Fitting a nanobody to the acidic face of an archease domain

The chemical problem at this site was to cover a surface that mixes acidic loops with small nonpolar patches on a strand and a helix. Burying a carboxylate costs it its water, so a binder must offer a charge or hydrogen bond in return while fitting the nonpolar patches closely. The target was an archease domain-containing protein from Chloroflexota, possibly a single domain of it, and the binder was a 116-residue nanobody.

Target sequence: MVRPPAFEELDHTADLALLIRGATLPELFVNAARAMFAQMTDQEPGQPAVKRRVRVTGIDVESLLVAWLNELLFLSETKREVYSGFQIHSLSARELRATVKGGPSAELDLLIKSATFHNLTVEAGPEGFQATVVLDV

Starting nanobody: EVQLVESGGGLVQAGGSLGLSCSASGLTSGAVSSGWYRQAPGKQREFVARIRRVGRTNYADTVKGRFTISRDNAKNTVYLQMNSLKPEDTAVYYCSSLGSNFDRYWGQGTLVTVSS

All structures and changes in binding described here were predicted, not measured. Residues are numbered sequentially along each chain, not by an antibody scheme. Each candidate was made from the parent sequence, meaning the best design up to that point, and its mutations were kept only if it improved on that parent.

Candidate 1 changed R to E at position 50 and F to M at position 102. Against the parent sequence, it lost heavily on predicted affinity. Binder R50, in CDR2, had formed salt bridges with target D42 and D109, while F102, in CDR3, had rested against target A6, F7, N31, R34 and A35. The candidate had no reliable pose. Placing an acid beside acids and removing an aromatic ring could each have done harm.

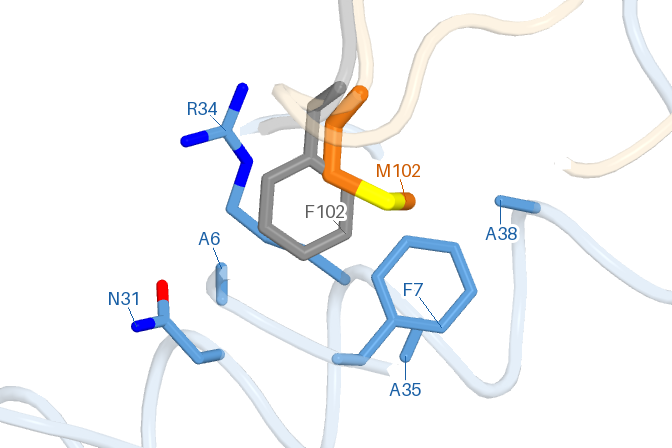
F to M at position 102, overlaid on the parent pose near target F7, R34 and A35, with the old side chain gray, the new one orange and target residues blue. Throughout, dashed lines are the polar contacts of just the one model drawn; only those that persist from model to model count as bonds in the text.

Candidate 2 changed R to H at position 52 and V to I at position 54. Predicted binding moved downward. Both original CDR2 residues had lain against target E9, with R52 forming a salt bridge. Histidine is shorter and mostly uncharged, so it may have failed to replace that pairing, but the pose was uncertain and neither mutation was tested alone.

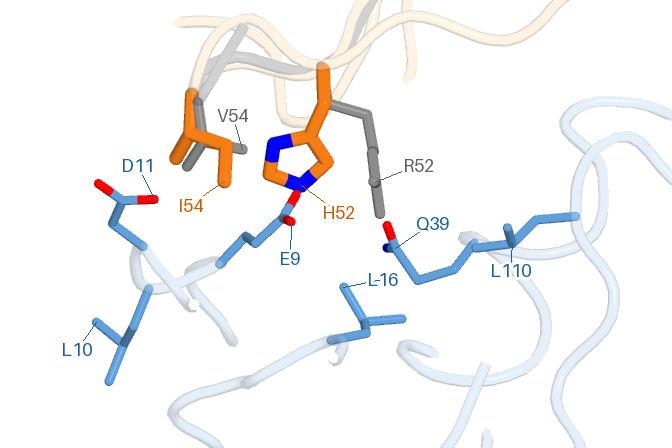
R to H at position 52 and V to I at position 54, overlaid on the parent pose near target E9, D11 and L16.

Candidate 3 changed V to K at position 32 and N to L at position 101. Its predicted affinity stood far below that of the parent sequence. Binder V32, in CDR1, had touched target F7, and N101, in CDR3, had met target R3 and hydrogen-bonded to the A6 backbone. No dependable pose emerged. A charge at a nonpolar contact and the removal of a polar amide were both plausible causes.

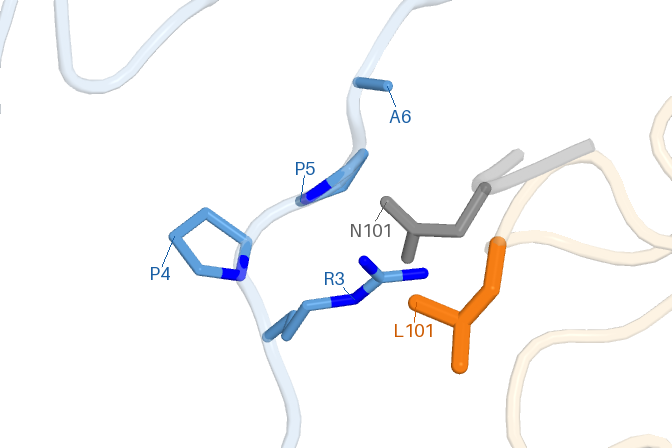
N to L at position 101, overlaid on the parent pose near target R3, P5 and A6.

Candidate 4 changed L to I at position 98 and F to E at position 102, and was likely a much poorer binder than the parent sequence. Binder L98, in CDR3, had only grazed target F7, A38 and D42. The model could not place this candidate confidently. Putting a carboxylate where F102 had covered target F7 and A35 seemed the more disruptive change, though this was an inference.

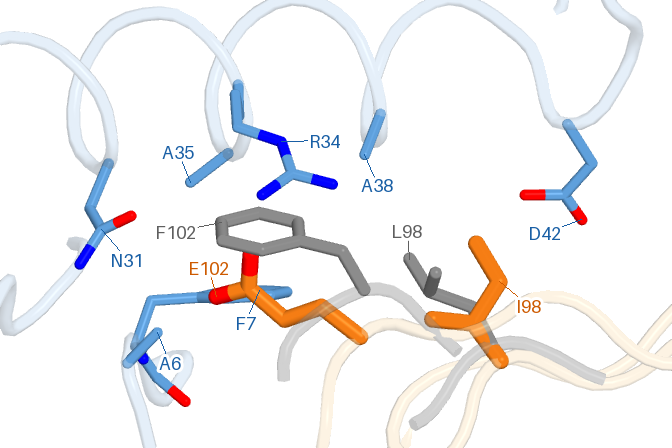
F to E at position 102 and L to I at position 98, overlaid on the parent pose near target F7, A35 and A38.

Candidate 5 changed R to L at position 52 and G to A at position 99. It lost to the parent sequence by a wide margin in predicted affinity. Leucine could not supply the salt bridge from binder R52 to target E9. Binder G99 had scarcely reached target F7, but replacing glycine can restrict a loop's shape. Without a trustworthy pose, neither explanation could be preferred.

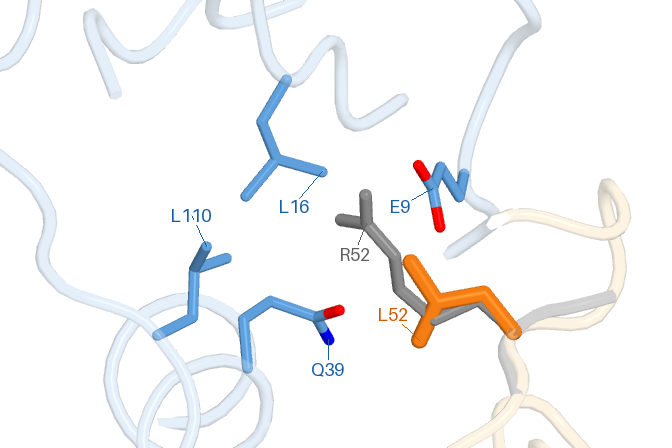
R to L at position 52, overlaid on the parent pose near target E9, L16 and Q39.

Candidate 6 changed N to Y at position 58. The direction of predicted binding was downward. Binder N58, in CDR2, had just brushed target D109 and L110, whereas tyrosine packed against D109. Binder R52 gained contact with target Q39 but stopped packing on E9, and framework Y37 lost its hydrogen bond to target D109. The large ring may have unsettled its neighbours more than it helped.

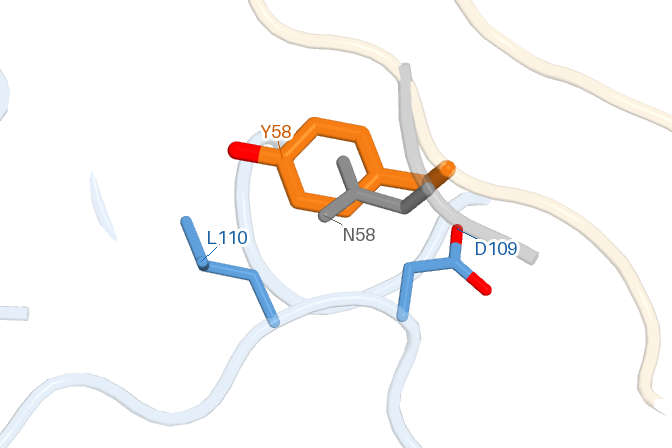
N to Y at position 58, beside target D109 and L110.

Candidate 7 changed F to V at position 102. Its modelled affinity fell far below that of the parent sequence, and no confident pose was found. This single mutation showed that the position mattered in its own right. Valine was probably too small to span the patch from target A6 and F7 to the helix at N31, R34 and A35. The earlier methionine and glutamate candidates also lacked the ring.

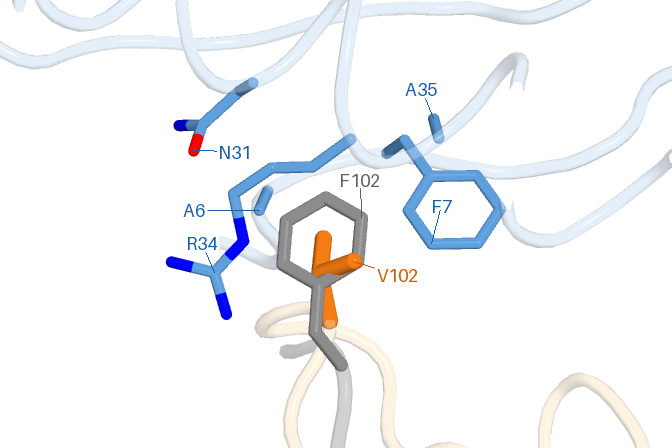
F to V at position 102, beside target A6, F7, N31, R34 and A35.

Candidate 8 changed N to S at position 101, giving what was likely a poorer binder than the parent sequence. Serine barely reached target A6, and both the backbone hydrogen bond there and the contact with target R3 were gone. Hydrogen bonds from binder Y37 to target D109 and from binder S96 to target D42 also disappeared. The position seemed to need asparagine's reach as well as its polarity.

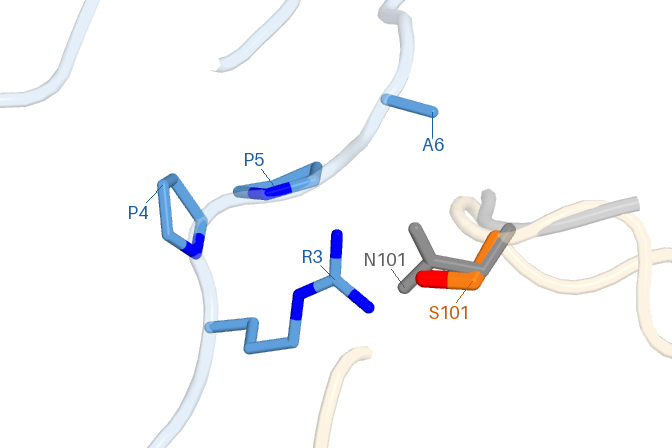
N to S at position 101, beside target R3, P5 and A6.

Candidate 9 changed N to L at position 58 and L to Y at position 98. Against the parent sequence, it won on predicted affinity. Two glancing contacts became closer ones: binder L58 packed against target D109 and L110, and Y98 against target F7 and A38. The added packing apparently outweighed the loss of some contacts made by binder R50, R56 and R104, although this candidate could not apportion the credit. Both mutations entered the parent sequence.

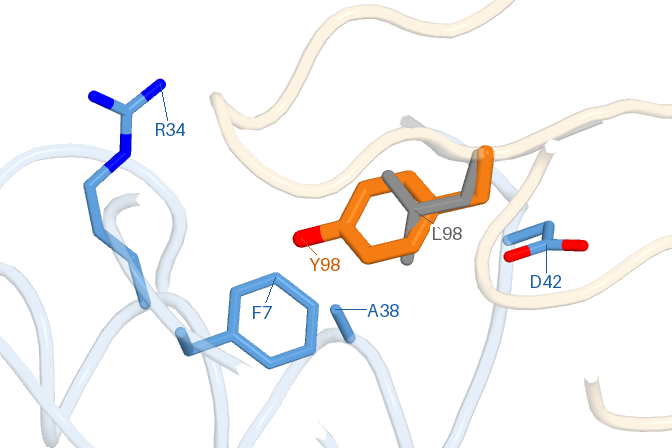
L to Y at position 98, beside target F7, A38 and D42.

Candidate 10 changed R to K at position 104, in CDR3. Predicted binding moved upward. Like arginine, lysine lay against target D42 and hydrogen-bonded to its backbone, but it also formed a salt bridge with target E44. Binder R45 gained a hydrogen bond to target Q43, and binder Y98 one to the target A38 backbone, while binder R50 lost its bonds to the backbone of target A38 and Q39. The compact ammonium tip may have fitted this acidic loop better. K104 joined the parent sequence.

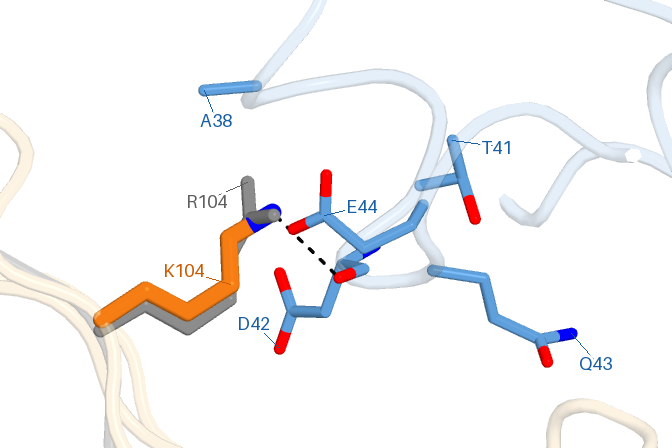
R to K at position 104, beside target D42, Q43 and E44.

Candidate 11 changed Y back to L at position 98. Its predicted affinity stood about level with that of the parent sequence. Leucine still packed against target F7 and A38, but gave up tyrosine's contact with D42 and hydrogen bonds to A38 and Q39. Those extras evidently added little, which suggested that L58 had supplied much of the gain in candidate 9. The parent sequence kept Y98.

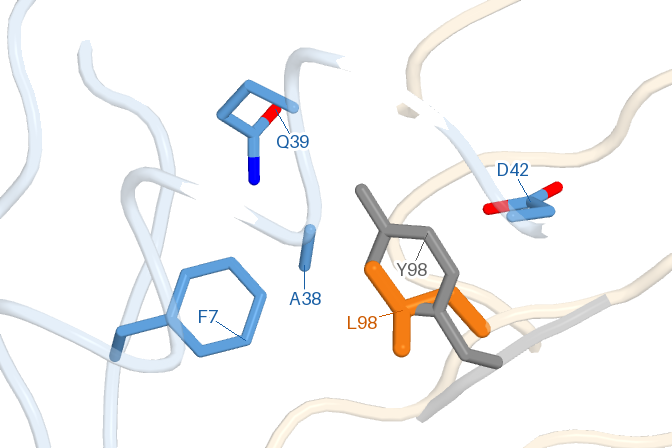
Y to L at position 98, beside target F7, A38, Q39 and D42.

Candidate 12 changed L to Y at position 58 and S to T at position 100, and was expected to bind much more weakly than the parent sequence. Binder Y58 touched target L110 but no longer packed on D109. In CDR3, T100 preserved serine's contact with target P5 and its backbone hydrogen bonds to A6 and F7, though binder N101 lost contact with target R3. These modest shifts did not explain so large a drop.

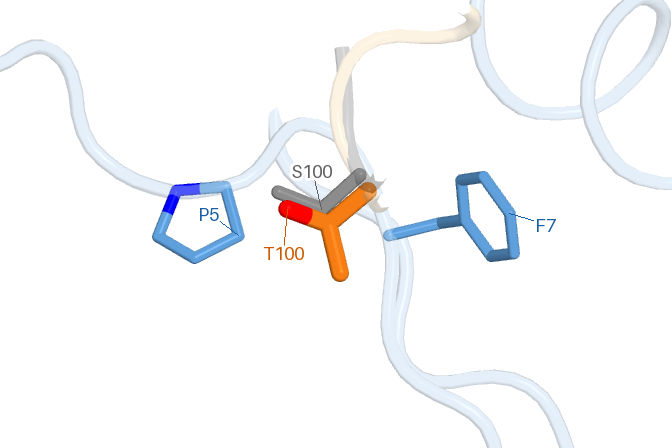
S to T at position 100, beside target P5 and F7.

Candidate 13 changed R to Y at position 56 and S to T at position 100. It lost badly to the parent sequence on computed affinity. Binder R56, in CDR2, had hydrogen-bonded to the target T13 backbone, whereas tyrosine packed against target H12 and bonded to its backbone. Binder L58 slipped off target D109, and binder N101 again left target R3. Losing a positive charge near target D11 and D15 may have hurt, but threonine was an equally possible cause.

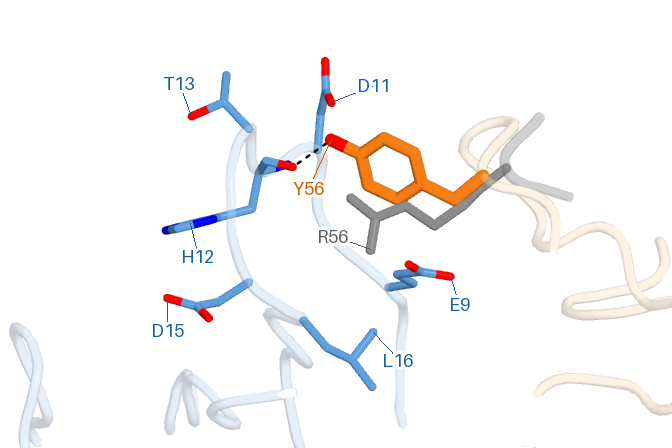
R to Y at position 56, beside target D11, H12, T13 and D15.

Candidate 14 changed R to Y at position 50 and S to F at position 100. Predicted binding went sharply downward. Tyrosine could not reproduce the salt bridges from binder R50 to target D42 and D109, and phenylalanine added bulk where binder S100 had lain close to the target backbone. The pose was too uncertain to separate these possibilities.

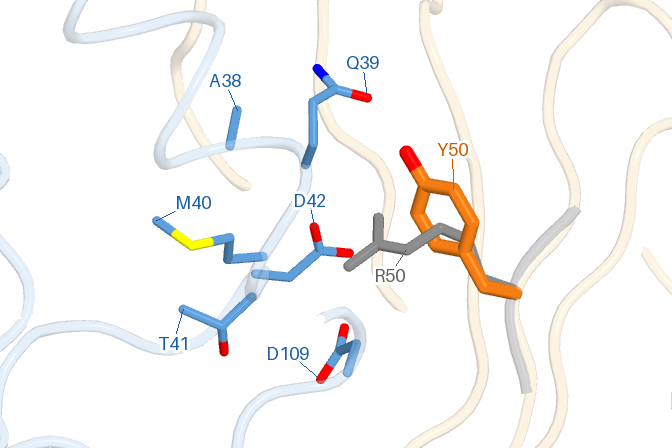
R to Y at position 50, overlaid on the parent pose near target Q39, D42 and D109.

Candidate 15 changed R to Y at position 56 and L to V at position 58. Its expected affinity stood far below that of the parent sequence. Binder Y56 again bonded to the backbone of target H12 instead of T13. The shorter V58 hardly touched target D109 and no longer packed against L110. The lost charge, the lost packing or both could have been responsible.

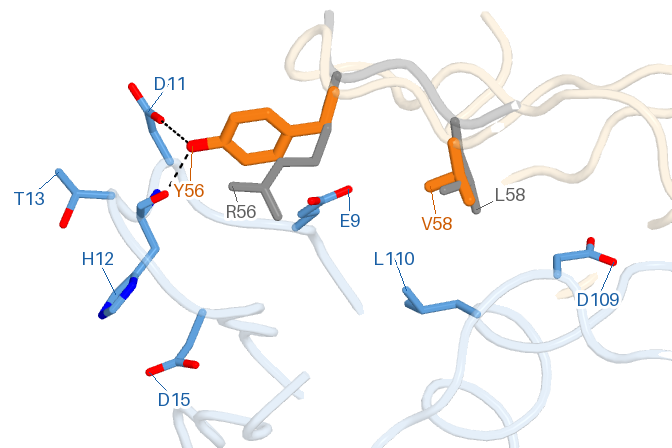
R to Y at position 56 and L to V at position 58, beside target H12, T13, D109 and L110.

Candidate 16 changed S to T at position 100 alone, and was likely a far poorer binder than the parent sequence. Threonine kept the contact with target P5 and the backbone hydrogen bond to A6, but lost the one to F7. Binder R45 also lost a hydrogen bond to target Q43, and binder K104 its salt bridge to target E44. The extra methyl group probably strained a tight fit between the backbones. This mutation could by itself have accounted for candidates 12 and 13, leaving their tyrosines unjudged.

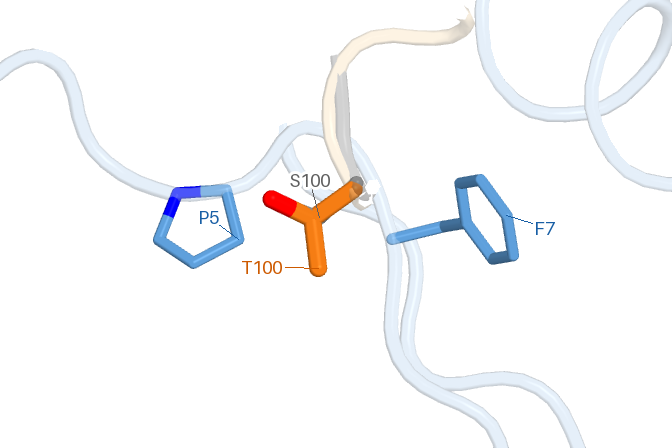
S to T at position 100, beside target P5 and F7.

Candidate 17 changed V to L at position 54 and S to D at position 100. Against the parent sequence, it suffered a large loss in predicted affinity, and its placement was unresolved. Binder V54 had packed against target E9, and leucine's effect there could not be isolated. Aspartate brought size and charge beside target P5 and F7, consistent with this position having little room beyond serine.

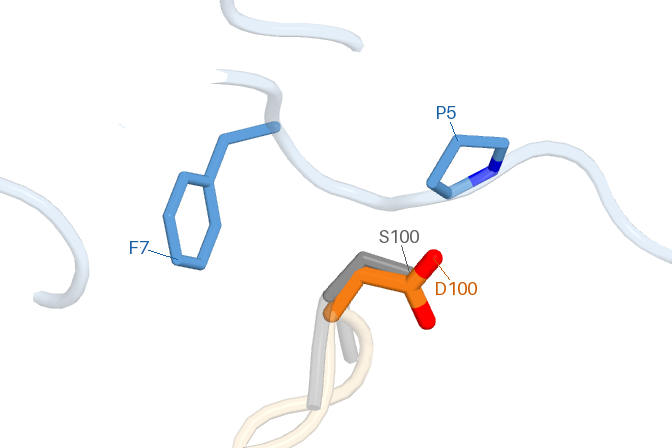
S to D at position 100, beside target P5 and F7.

The best design overall was candidate 10, carrying N to L at position 58, L to Y at position 98 and R to K at position 104. It was predicted to bind far better than the starting nanobody, with moderate confidence in the modelled interface.

Final nanobody: EVQLVESGGGLVQAGGSLGLSCSASGLTSGAVSSGWYRQAPGKQREFVARIRRVGRTLYADTVKGRFTISRDNAKNTVYLQMNSLKPEDTAVYYCSSYGSNFDKYWGQGTLVTVSS

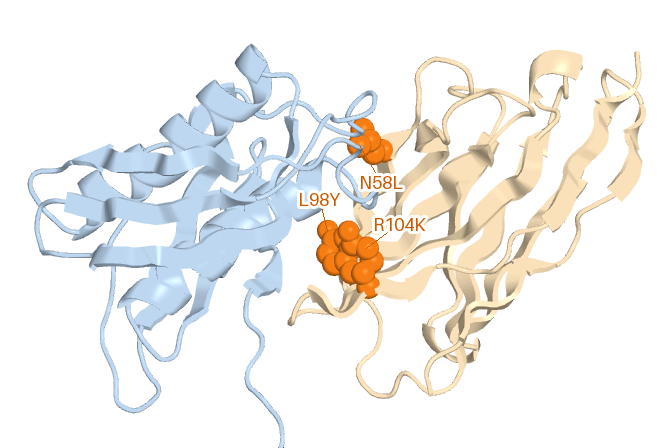
The whole final complex, with the target pale blue, the binder pale orange and the side chains that differ from the start as orange spheres.

For this target, the predictions favored a closely fitted CDR3. Single mutations supported a small serine at binder position 100, where the backbone paired with target A6 and F7, an asparagine at 101 reaching target R3 and A6, and a phenylalanine at 102 covering the patch between target F7 and the helix. Binder position 98 accepted either leucine or tyrosine against target F7 and A38. At 58, leucine appeared to have the size and shape to meet target D109 and L110.

Around that packing, the predictions favored positive charges facing the target's acids: lysine at binder position 104 for target E44, and arginines at 50 for target D42 and D109, at 52 for target E9, and at 56 beside the target T13 loop. The case for these arginines was less direct, since each was only replaced alongside another mutation. Framework Y37 and R45 supported the interface at target D42 and Q43 but were never varied. The changes to avoid, by these predictions, were enlarging binder S100, shortening N101, removing the ring of F102, putting tyrosine at 58 and, more tentatively, taking positive charge out of CDR2.